# An antibody Fv against a PepSY domain-containing protein

The starting design is an antibody Fv modelled against a PepSY domain-containing protein from Paracoccaceae, with its CDR-H3 loop lying between a helix and the neighbouring strands of the target.

Target sequence: MKLRYIFPVALALSAGPALAERTPPAQALPLSEIVAGLEDRYDIHFIDEIEWDDDGYWEVELFTRDGAKVEIKVDPVTGKLHH

Starting design: VH: EVQLVQSGAEVKKPGESLKISCKGSGYSFTGTFMGWVRQMPGKGLEWMGIINPGSGSTRYSPSFQGQVTISADKSISTAYLQWSSLKASDTAMYYCARDNDEGIFAGTLPYWGQGTLVTVSS VL: QSVLTQPPSVSGAPGQRVTISCTGSSSNGGNVKVVHWYQQLPGTAPKLLIYGNNERFSGVPDRFSGSKSGTSASLAITGLQSEDEADYYCQSRDRRTRQPVFGGGTKLTVL

Modelled complex:
């Protein structure tokens, strides 16, 4: 009878999904590998900005040695580009 | 239409040099990676290496580093694979393949050349 | 030792479903995050089928599909046809070398 008045708290489940949406997922590549892929793809002079987007991408702004500006979103798990 | 046209088949002797070509058309040659793949007779596909034709930068698979030279001439939209001294074990089909500009990593290869058969007979 | 392991062969009857596995070796430090699949018909260059684990390349029929779970990926072919008889290769990135790597290939025989 007394156990019917105890309300268990499901604390662990509510925190996990919110953290995944605000940070890269557990399956994401290390940022160092993302940068290595960018260096392989582009003739980089410098990277001006790398920012984690709440939509779940790395937002990247870089400049090539010939002066072109590149603005892209990078999927942290696959490396897929979104322009 | 994207096309990769490779140079014709080669019959060579051990110790000879060779340079085979892959001409790209229908796309921005300098805007995409070009890769090379070996397939020995009856065997699987082996990644050899890649070039960024815009910068000339190359990256080789470890087993091919120092064994071949990858280069490009962007003025004629052509990539090259070169040996300074062929071995009988270099007998294989060689493909060029264009990387796709859909990811930061090389290896998405939607377009392939027809292949260049290299036969090195002792 | 291959970074990506595929069965050497699989077979199926016309109209059946087959799957081809591609498993990354943890002993090589490789992590199979993104897998691509290629078909090589006899006497031809390889053709891209599936990229980014599960995306069909343009013109690839719906009966070809890809999936990934952990260090393993799978190509599924439904409604088998005699023209599906070919070699199939998975491809991923070896994180230690930063280079693409192919699996050993799987010969599909249509009975």
């Amino acid at each position: 009878m007394k156990l019917r008045y105890i309300f268990p708290v499901a604390l662990a489940l509510s925190a996990g999904p919110a953290l995944a949406e605000r940070t890269p997922p557990a399956q994401a590549l290390p940022l160092s590998e993302i940068v290595a892929g960018l260096e392989d793809r582009y003739d980089i002079h410098f990277i001006d900005e790398i920012e984690w987007d709440d939509d779940g991408y790395w937002e990247v702004e870089l400049f090539t040695r010939d002066g072109a500006k590149v603005e892209i979103k990078v999927d942290p798990v696959t490396g897929k580009l979104h322009h | 239409e994207v096309q990769l046209v490779q140079s014709g088949a080669e019959v060579k002797k051990p110790g000879e040099s060779l340079k085979i070509s892959c001409k790209g058309s229908g796309y921005s040659f300098t805007g995409t990676f070009m890769g090379w793949v070996r397939q020995m007779p009856g065997k699987g596909l082996e990644w050899m290496g890649i070039i960024n034709p815009g910068s000339g930068s190359t990256r080789y698979s470890p087993s091919f580093q120092g064994q071949v030279t990858i280069s490009a001439d962007k003025s004629i939209s052509t990539a090259y694979l070169q040996w300074s001294s062929l071995k009988a074990s270099d007998t294989a089909m060689y493909y060029c393949a264009r990387d796709n500009d859909e990811g930061i990593f090389a290896g998405t290869l939607p377009y392939w050349g027809q292949g260049t058969l290299v036969t090195v007979s002792s | 030792q291959s970074v990506l392991t595929q069965p050497p062969s699989v077979s199926g009857a016309p109209g059946q479903r087959v799957t081809i596995s591609c498993t990354g070796s943890s002993s090589n430090g490789g992590n199979v995050k993104v897998v691509h699949w290629y078909q090589q018909l006899p006497g031809t260059a390889p053709k891209l089928l599936i990229y980014g684990n599960n995306e069909r390349f343009s013109g690839v029929p719906d009966r070809f599909s890809g999936s990934k779970s952990g260090t393993s990926a799978s190509l599924a072919i439904t409604g088998l046809q005699s023209e599906d008889e070919a070699d199939y290769y998975c491809q991923s990135r070896d994180r230690r070398t930063r280079q693409p790597v192919f699996g050993g290939g799987t010969k599909l025989t249509v009975l």

Numbering is sequential along each chain. Binder residues carry the prefix VH or VL; residues without one belong to the target.

VH Ile104 rests among Ile34, Gly37 and Leu38 of the helix and Val74, Gly79 and Leu81 of the strands, while VH Phe105 covers Leu29, Gly37 and Gly79. Main-chain hydrogen bonds pair VH Glu102 with Leu81 and VH Ile104 with Gly79. Salt bridges line the helix: VH Asp99 meets Arg41, VH Arg59 and VL Arg98 meet Asp40, and VL Arg93 and VL Arg95 meet Glu33.

All structures and outcomes here are computed rather than measured, with each change judged by how a predicted interface scores.

## VL Val32Gly

With VL Val32Gly, the candidate is predicted to bind worse than the starting design. This CDR-L1 valine has no steady target contact, and glycine only grazes Gln27. Next door, however, VL Lys33 loses its hydrogen bond to the Gln27 backbone, perhaps because glycine loosens the loop.

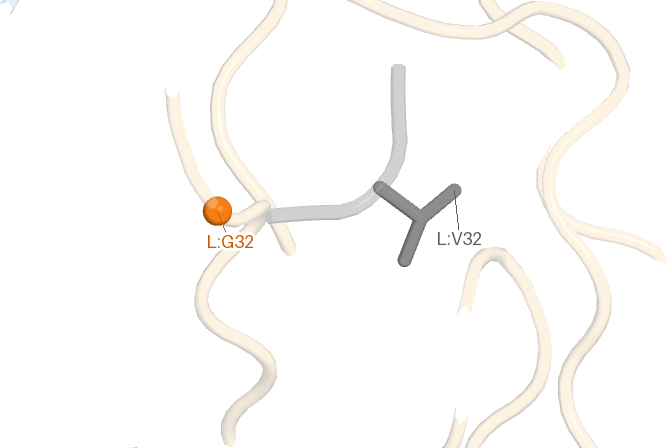
VL Val32Gly, with the old binder laid onto the new pose, the old side chain gray and the new orange; target residues, blue in other close-ups, are too distant to draw. Each close-up shows one of several predicted models, with close polar atoms joined by dashes; a bond that most other predictions lack is treated as absent in the text.

## VH Ala106Glu

VH Ala106Glu makes the modelled interaction far weaker. Alanine brushes Arg41, whereas glutamate finds no steady partner. Elsewhere VH Phe33 leaves Asp40, VH Ser55 leaves Asp43 and VH Ile104 leaves Val74. A longer, charged side chain is probably hard to accommodate here without a compensating salt bridge.

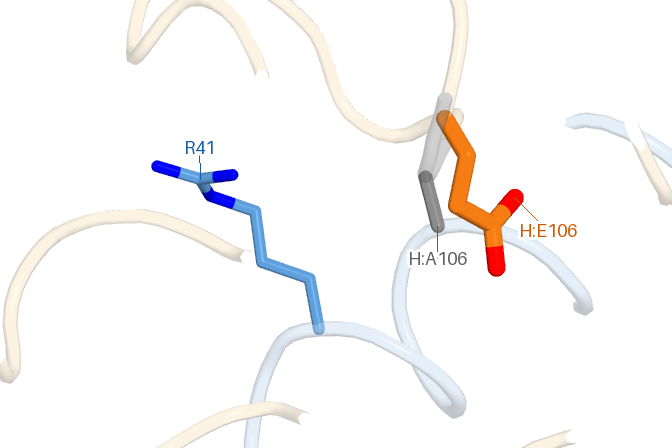
VH Ala106Glu beside target Arg41.

## VH Arg59His + VL Val34Leu

The pair VH Arg59His + VL Val34Leu is inferior by the score. Histidine still hydrogen-bonds to Asp40, but the arginine's salt bridge is gone, as is that between VH Asp99 and Arg41. Leucine lies against Thr78 as valine does. Poorer charge pairing along the helix is a plausible cause, though neither change is isolated.

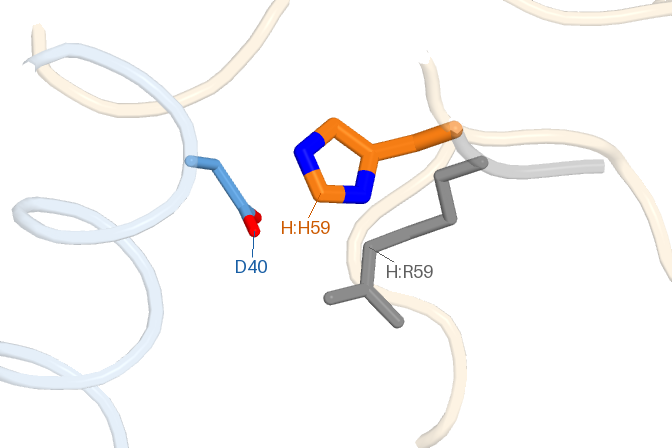
VH Arg59His beside target Asp40.

## VH Ser55Tyr + VH Phe105Gln + VL Arg98Trp

A candidate carrying VH Ser55Tyr + VH Phe105Gln + VL Arg98Trp is expected to be a much weaker binder. Tyrosine meets Tyr42 and Thr64 instead of Asp43; glutamine keeps Leu29 but trades Gly37 and Gly79 for Thr78; tryptophan lies against Ser32 and Ala36 without the Asp40 salt bridge. The pose shifts, breaking the main-chain bond from VH Glu102 to Leu81. Any of the changes could contribute.

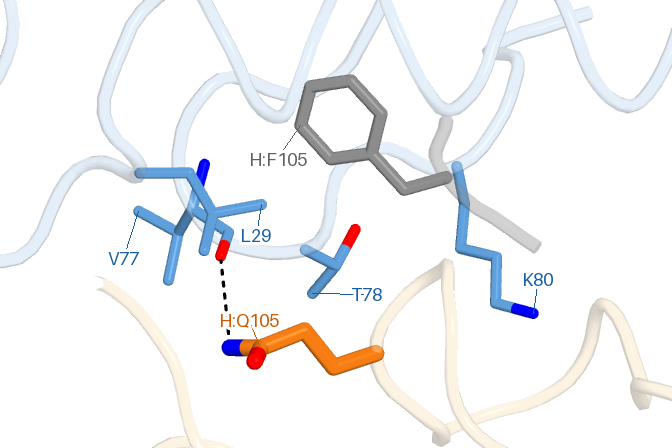
VH Phe105Gln with target Leu29, Val77, Thr78 and Lys80, the old binder laid onto the new pose.

## VH Gly103His + VH Phe105Thr

VH Gly103His + VH Phe105Thr is predicted to bind far worse. Histidine keeps the backbone bond to Arg41 and adds contacts with Thr78 and Gly79. Threonine merely skims Arg41, giving up the phenyl ring's hold on Leu29, Gly37 and Gly79, and the pose moves. Losing that broad nonpolar face may be the cost, although the histidine cannot be cleared.

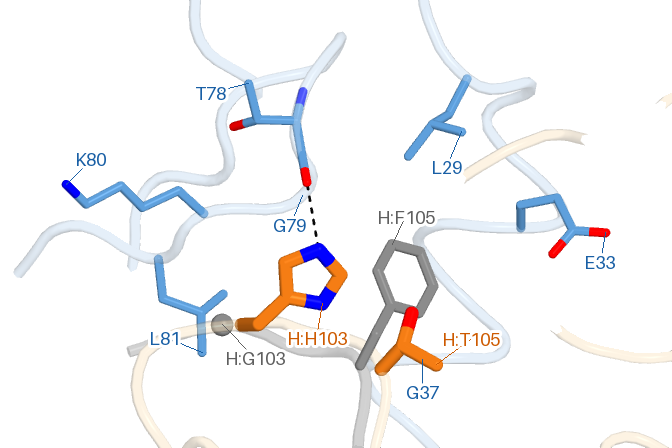
VH Gly103His + VH Phe105Thr among target Leu29, Glu33, Gly37 and Thr78 to Leu81.

## VH Ala106Val

VH Ala106Val leaves predicted binding about the same. Valine lightly touches Asp40 as well as Arg41. The backbones of VH Asn100 and VH Phe105 gain hydrogen bonds to Arg41, while VH Phe33, VH Asn52 and VH Ser55 lose contacts, in what appears to be an even exchange. The starting design remains the current lead.

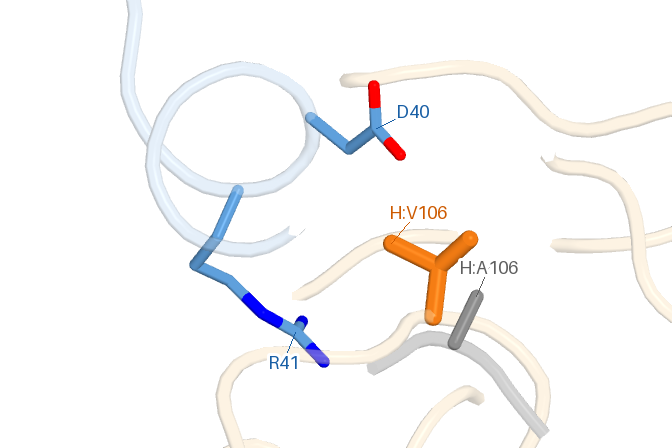
VH Ala106Val beside target Asp40 and Arg41.

## VH Ile104Val + VL Val34Ile + VL Arg95Leu

Combining VH Ile104Val + VL Val34Ile + VL Arg95Leu weakens the modelled interaction. The shorter VH Val104 keeps most of its neighbours but no longer reaches Ile34. VL Ile34 only grazes Thr78, and VL Leu95 cannot form arginine's salt bridge with Glu33. Looser packing and the lost charge pair may both matter.

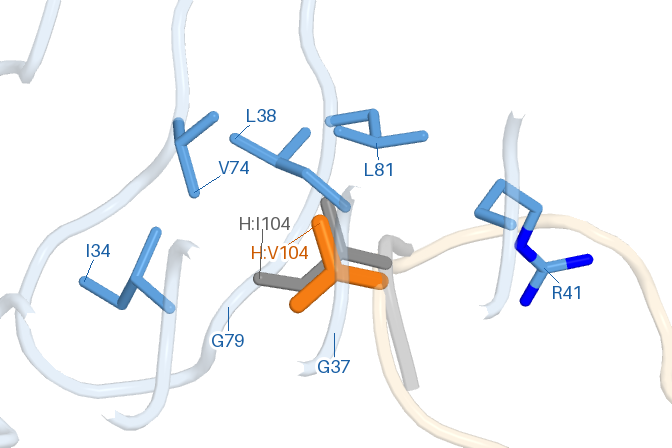
VH Ile104Val among target Ile34, Gly37, Leu38, Arg41, Val74, Gly79 and Leu81.

## VH Ser55Arg + VL Val34His

VH Ser55Arg + VL Val34His is far inferior by the score. In the current lead, the serine rests against Asp43 and the valine against Thr78. The candidate cannot be placed reliably on the target, so its contacts offer no explanation.

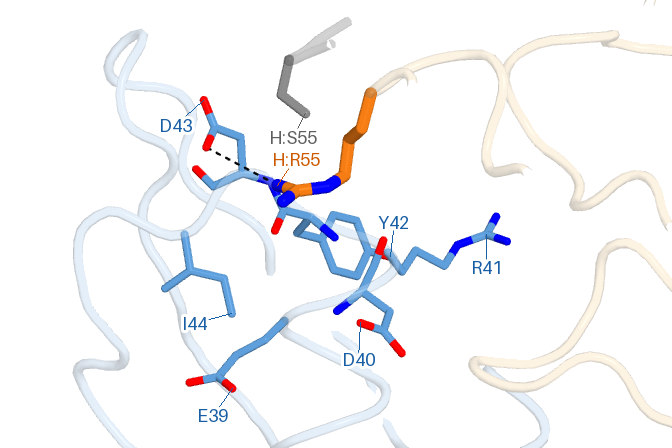
VH Ser55Arg with target Glu39 to Ile44.

## VH Gly103Tyr + VH Ala106Val

With VH Gly103Tyr + VH Ala106Val, the modelled interaction gets stronger. Tyrosine preserves glycine's backbone bond to Arg41 and lays a side chain against Thr78 and Lys80, whose methyl and methylene groups can suit an aromatic ring. Valine only brushes Arg41. New salt bridges join VL Arg93 to Asp40 and VL Arg98 to Glu39. Since valine alone is neutral, the gain probably comes from tyrosine, possibly with the valine's help. Both changes enter the current lead.

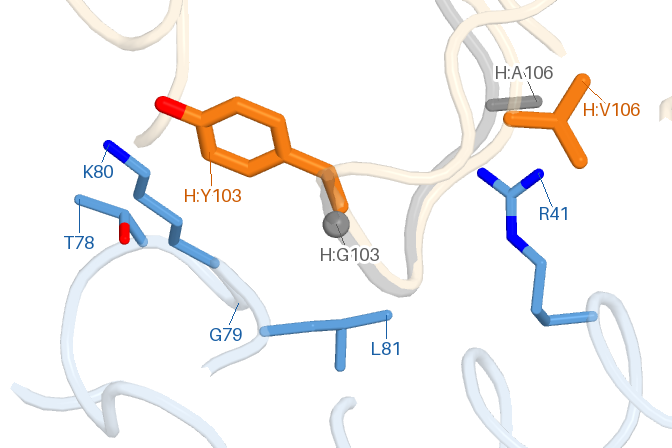
VH Gly103Tyr + VH Ala106Val with target Arg41 and Thr78 to Leu81.

## VL Lys33Arg

VL Lys33Arg scores about level with the current lead. Arginine keeps lysine's contact with Leu29 and extends to Pro30, neither of which offers a charged partner. The lysine stays.

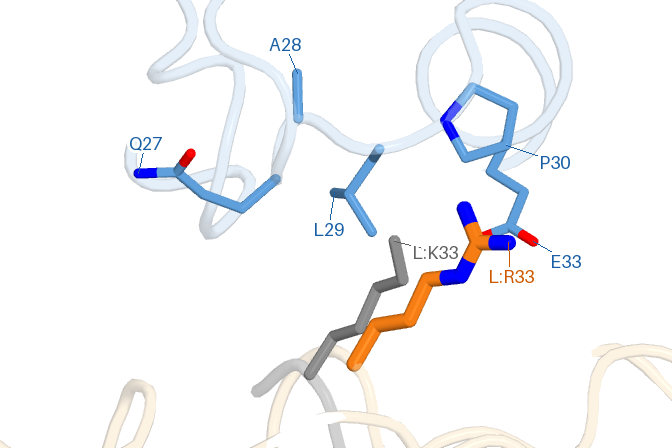
VL Lys33Arg beside target Gln27 to Pro30 and Glu33.

## VL Val34Leu + VL Asn53His

After VL Val34Leu + VL Asn53His, predicted binding is essentially unchanged. Leucine sits more loosely against Thr78 than valine, and histidine loses asparagine's faint contact with the same residue. These contacts seem to contribute little, and neither change is kept.

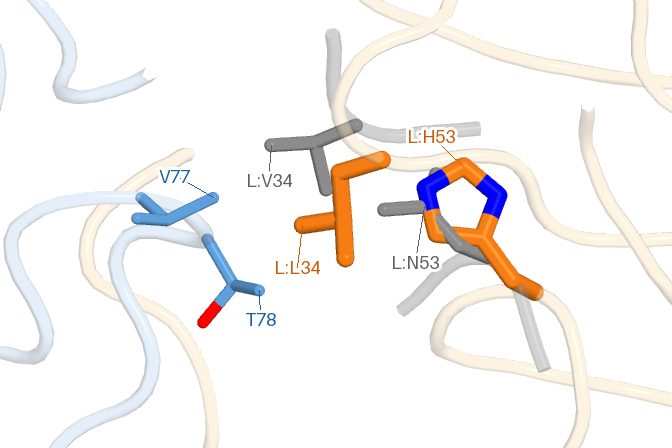
VL Val34Leu + VL Asn53His near target Val77 and Thr78.

## VH Asn100His + VH Glu102Gln + VH Phe105Leu

The candidate with VH Asn100His + VH Glu102Gln + VH Phe105Leu is expected to be a weaker binder. Histidine skims Arg41 as asparagine does, and glutamine retains the main-chain bond to Leu81. Leucine holds Leu29 but loses Gly37. Amid other rearrangements, VH Ile104 trades Ile34 for Leu38 and VL Arg98 loses Glu39. A flat ring may cover the helix glycine better than leucine can, though that change is not isolated.

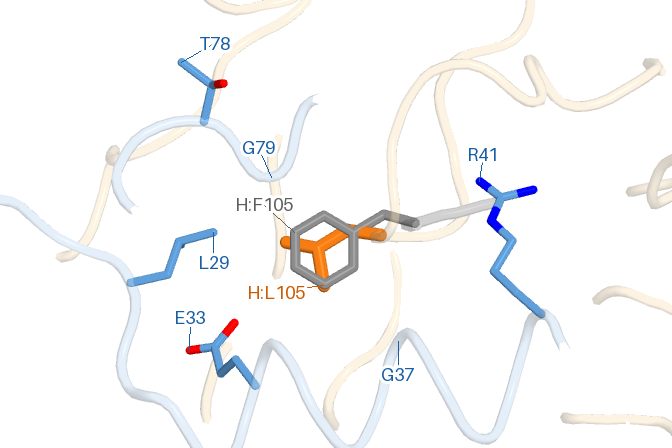
VH Phe105Leu among target Leu29, Glu33, Gly37, Arg41, Thr78 and Gly79.

## VL Lys33Trp

VL Lys33Trp makes little difference to the score and is not kept. Despite its size, tryptophan touches Leu29 less than lysine does. In apparent compensation, VL Val32 settles against Leu29 and Pro30, and VL Arg93 pairs with Glu33.

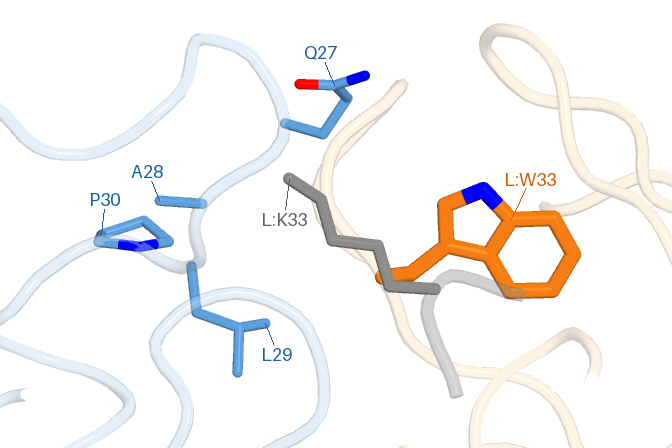
VL Lys33Trp beside target Gln27 to Pro30.

## VL Asn54Ile

With VL Asn54Ile, the candidate is predicted to bind better and becomes the current lead. This CDR-L2 asparagine has no lasting contact, while isoleucine just reaches the nonpolar Val77. So slight a touch hardly explains the gain, which may reflect wider adjustments: VH Ile104 gains Leu38 and VH Phe105 gains Glu33, although VH Tyr103 leaves Thr78 and Lys80.

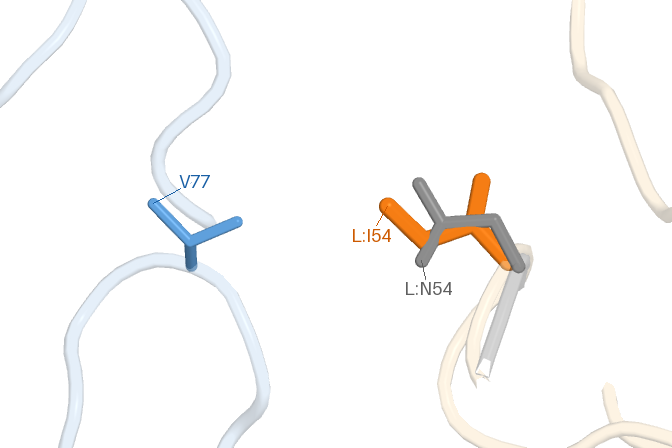
VL Asn54Ile near target Val77, the old binder laid onto the new pose.

## VH Glu102Ser + VL Lys33Arg

Under VH Glu102Ser + VL Lys33Arg, the modelled interaction holds about steady. Serine keeps the bond to Leu81, which needs only the main chain. Arginine adds a salt bridge with Glu33, against which lysine merely rests. With no net benefit, the current lead stands.

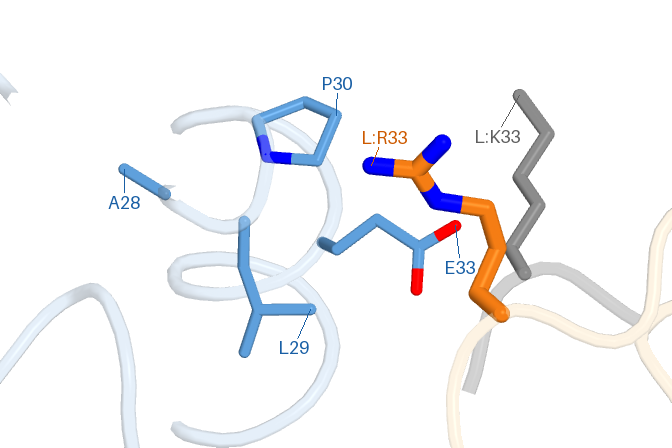
VL Lys33Arg with target Ala28, Leu29, Pro30 and Glu33.

## VH Asp101Pro + VH Gly107Tyr + VL Glu55Asn

VH Asp101Pro + VH Gly107Tyr + VL Glu55Asn is superior by the score, and all three changes are carried forward. Proline, like aspartate, only grazes Arg41 and Leu81, but may stiffen CDR-H3. Tyrosine lies against Asp40, where glycine offers nothing, while VH Arg59 loses its salt bridge there. Asparagine keeps Thr78 and exchanges glutamate's salt bridge with Lys80 for a hydrogen bond to the Val77 backbone. Lys80 pairs with VH Glu102 instead, and VH Tyr103 returns to Thr78 and Lys80. No single change can be credited.

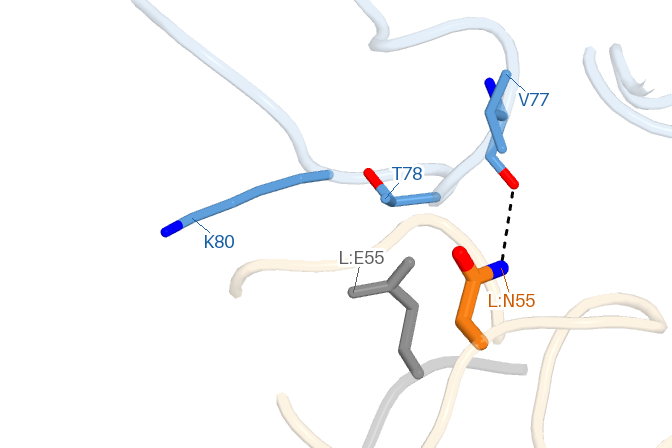
VL Glu55Asn beside target Val77, Thr78 and Lys80.

## VH Asn100Asp + VL Lys33Arg + VL Arg98Lys

A candidate bearing VH Asn100Asp + VL Lys33Arg + VL Arg98Lys is expected to bind about as well as the current lead, which stays. Aspartate retains the backbone bond to Arg41. VL Arg33 adds contact with Pro30 and a hydrogen bond to Ser32, while VL Lys98 loses the Glu39 salt bridge. These effects may cancel, or each may be small.

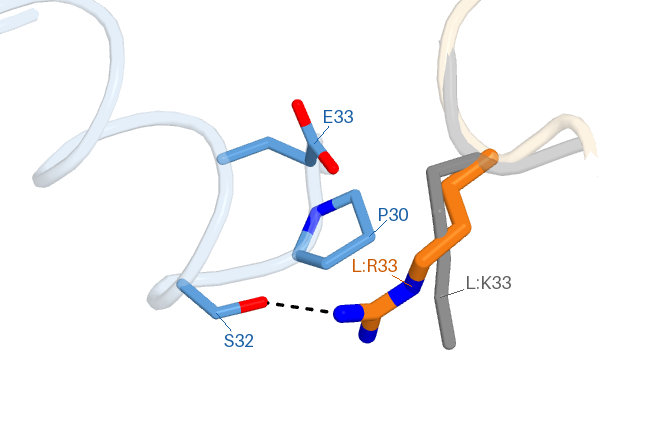
VL Lys33Arg with target Pro30, Ser32 and Glu33.

## VH Asn100Met + VL Arg98Lys

VH Asn100Met + VL Arg98Lys scarcely moves the score and is not adopted. Methionine also bonds to Arg41 through its backbone, which probably explains this position's tolerance. Lysine again lets go of Glu39, and VH Glu102 loses Lys80, suggesting that neither salt bridge is essential.

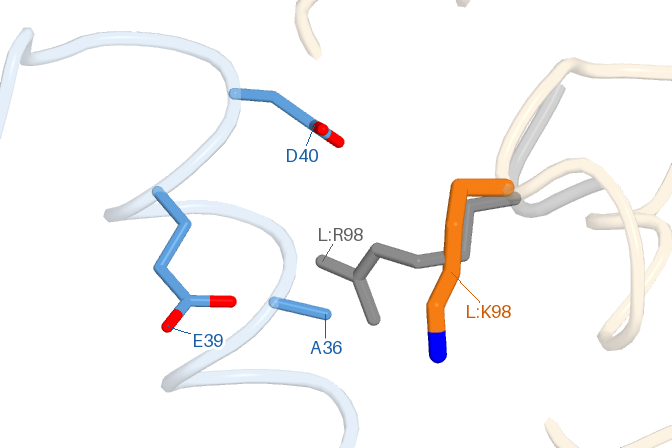
VL Arg98Lys near target Ala36, Glu39 and Asp40.

## The final design

The best design overall carries VH Asp101Pro + VH Gly103Tyr + VH Ala106Val + VH Gly107Tyr + VL Asn54Ile + VL Glu55Asn. It is predicted to bind far better than the starting design, with a confidently modelled interface.

Final design: VH: EVQLVQSGAEVKKPGESLKISCKGSGYSFTGTFMGWVRQMPGKGLEWMGIINPGSGSTRYSPSFQGQVTISADKSISTAYLQWSSLKASDTAMYYCARDNPEYIFVYTLPYWGQGTLVTVSS VL: QSVLTQPPSVSGAPGQRVTISCTGSSSNGGNVKVVHWYQQLPGTAPKLLIYGNINRFSGVPDRFSGSKSGTSASLAITGLQSEDEADYYCQSRDRRTRQPVFGGGTKLTVL

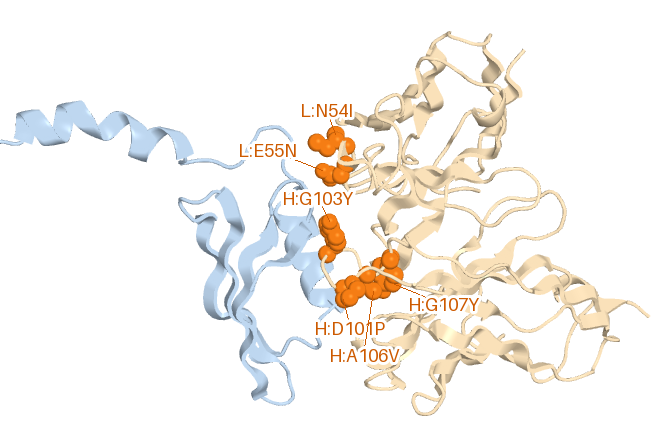
The whole final complex, with the target pale blue, the binder pale orange and side chains that differ from the start as orange spheres.

## What this target wants from a binder

The predictions favor a nonpolar CDR-H3 centre between helix and strands: isoleucine at VH 104 and phenylalanine at VH 105, secured by main-chain bonds to Gly79 and Leu81. Around it, the preferred combinations place tyrosine at VH 103 over Thr78 and Lys80, tyrosine at VH 107 against Asp40, proline at VH 101 and a small nonpolar residue at VH 106. Near Val77 they favor isoleucine at VL 54 and, as part of a group, a hydrogen-bonding asparagine at VL 55.

Along the helix, the best model pairs VH Asp99 with Arg41 and VL Arg93 with Glu33 and Asp40, and keeps VH Arg59 against Asp40. Side chains appear to matter less at VL 33, and at VH 100 and VH 102, which bond through their backbones.

The predictions argue against glutamate at VH 106 and glycine at VL 32. Candidates that remove the ring at VH 105, shorten VH Ile104, or replace VH Ser55, VH Arg59 or VL Arg95 also score worse, though always alongside other changes.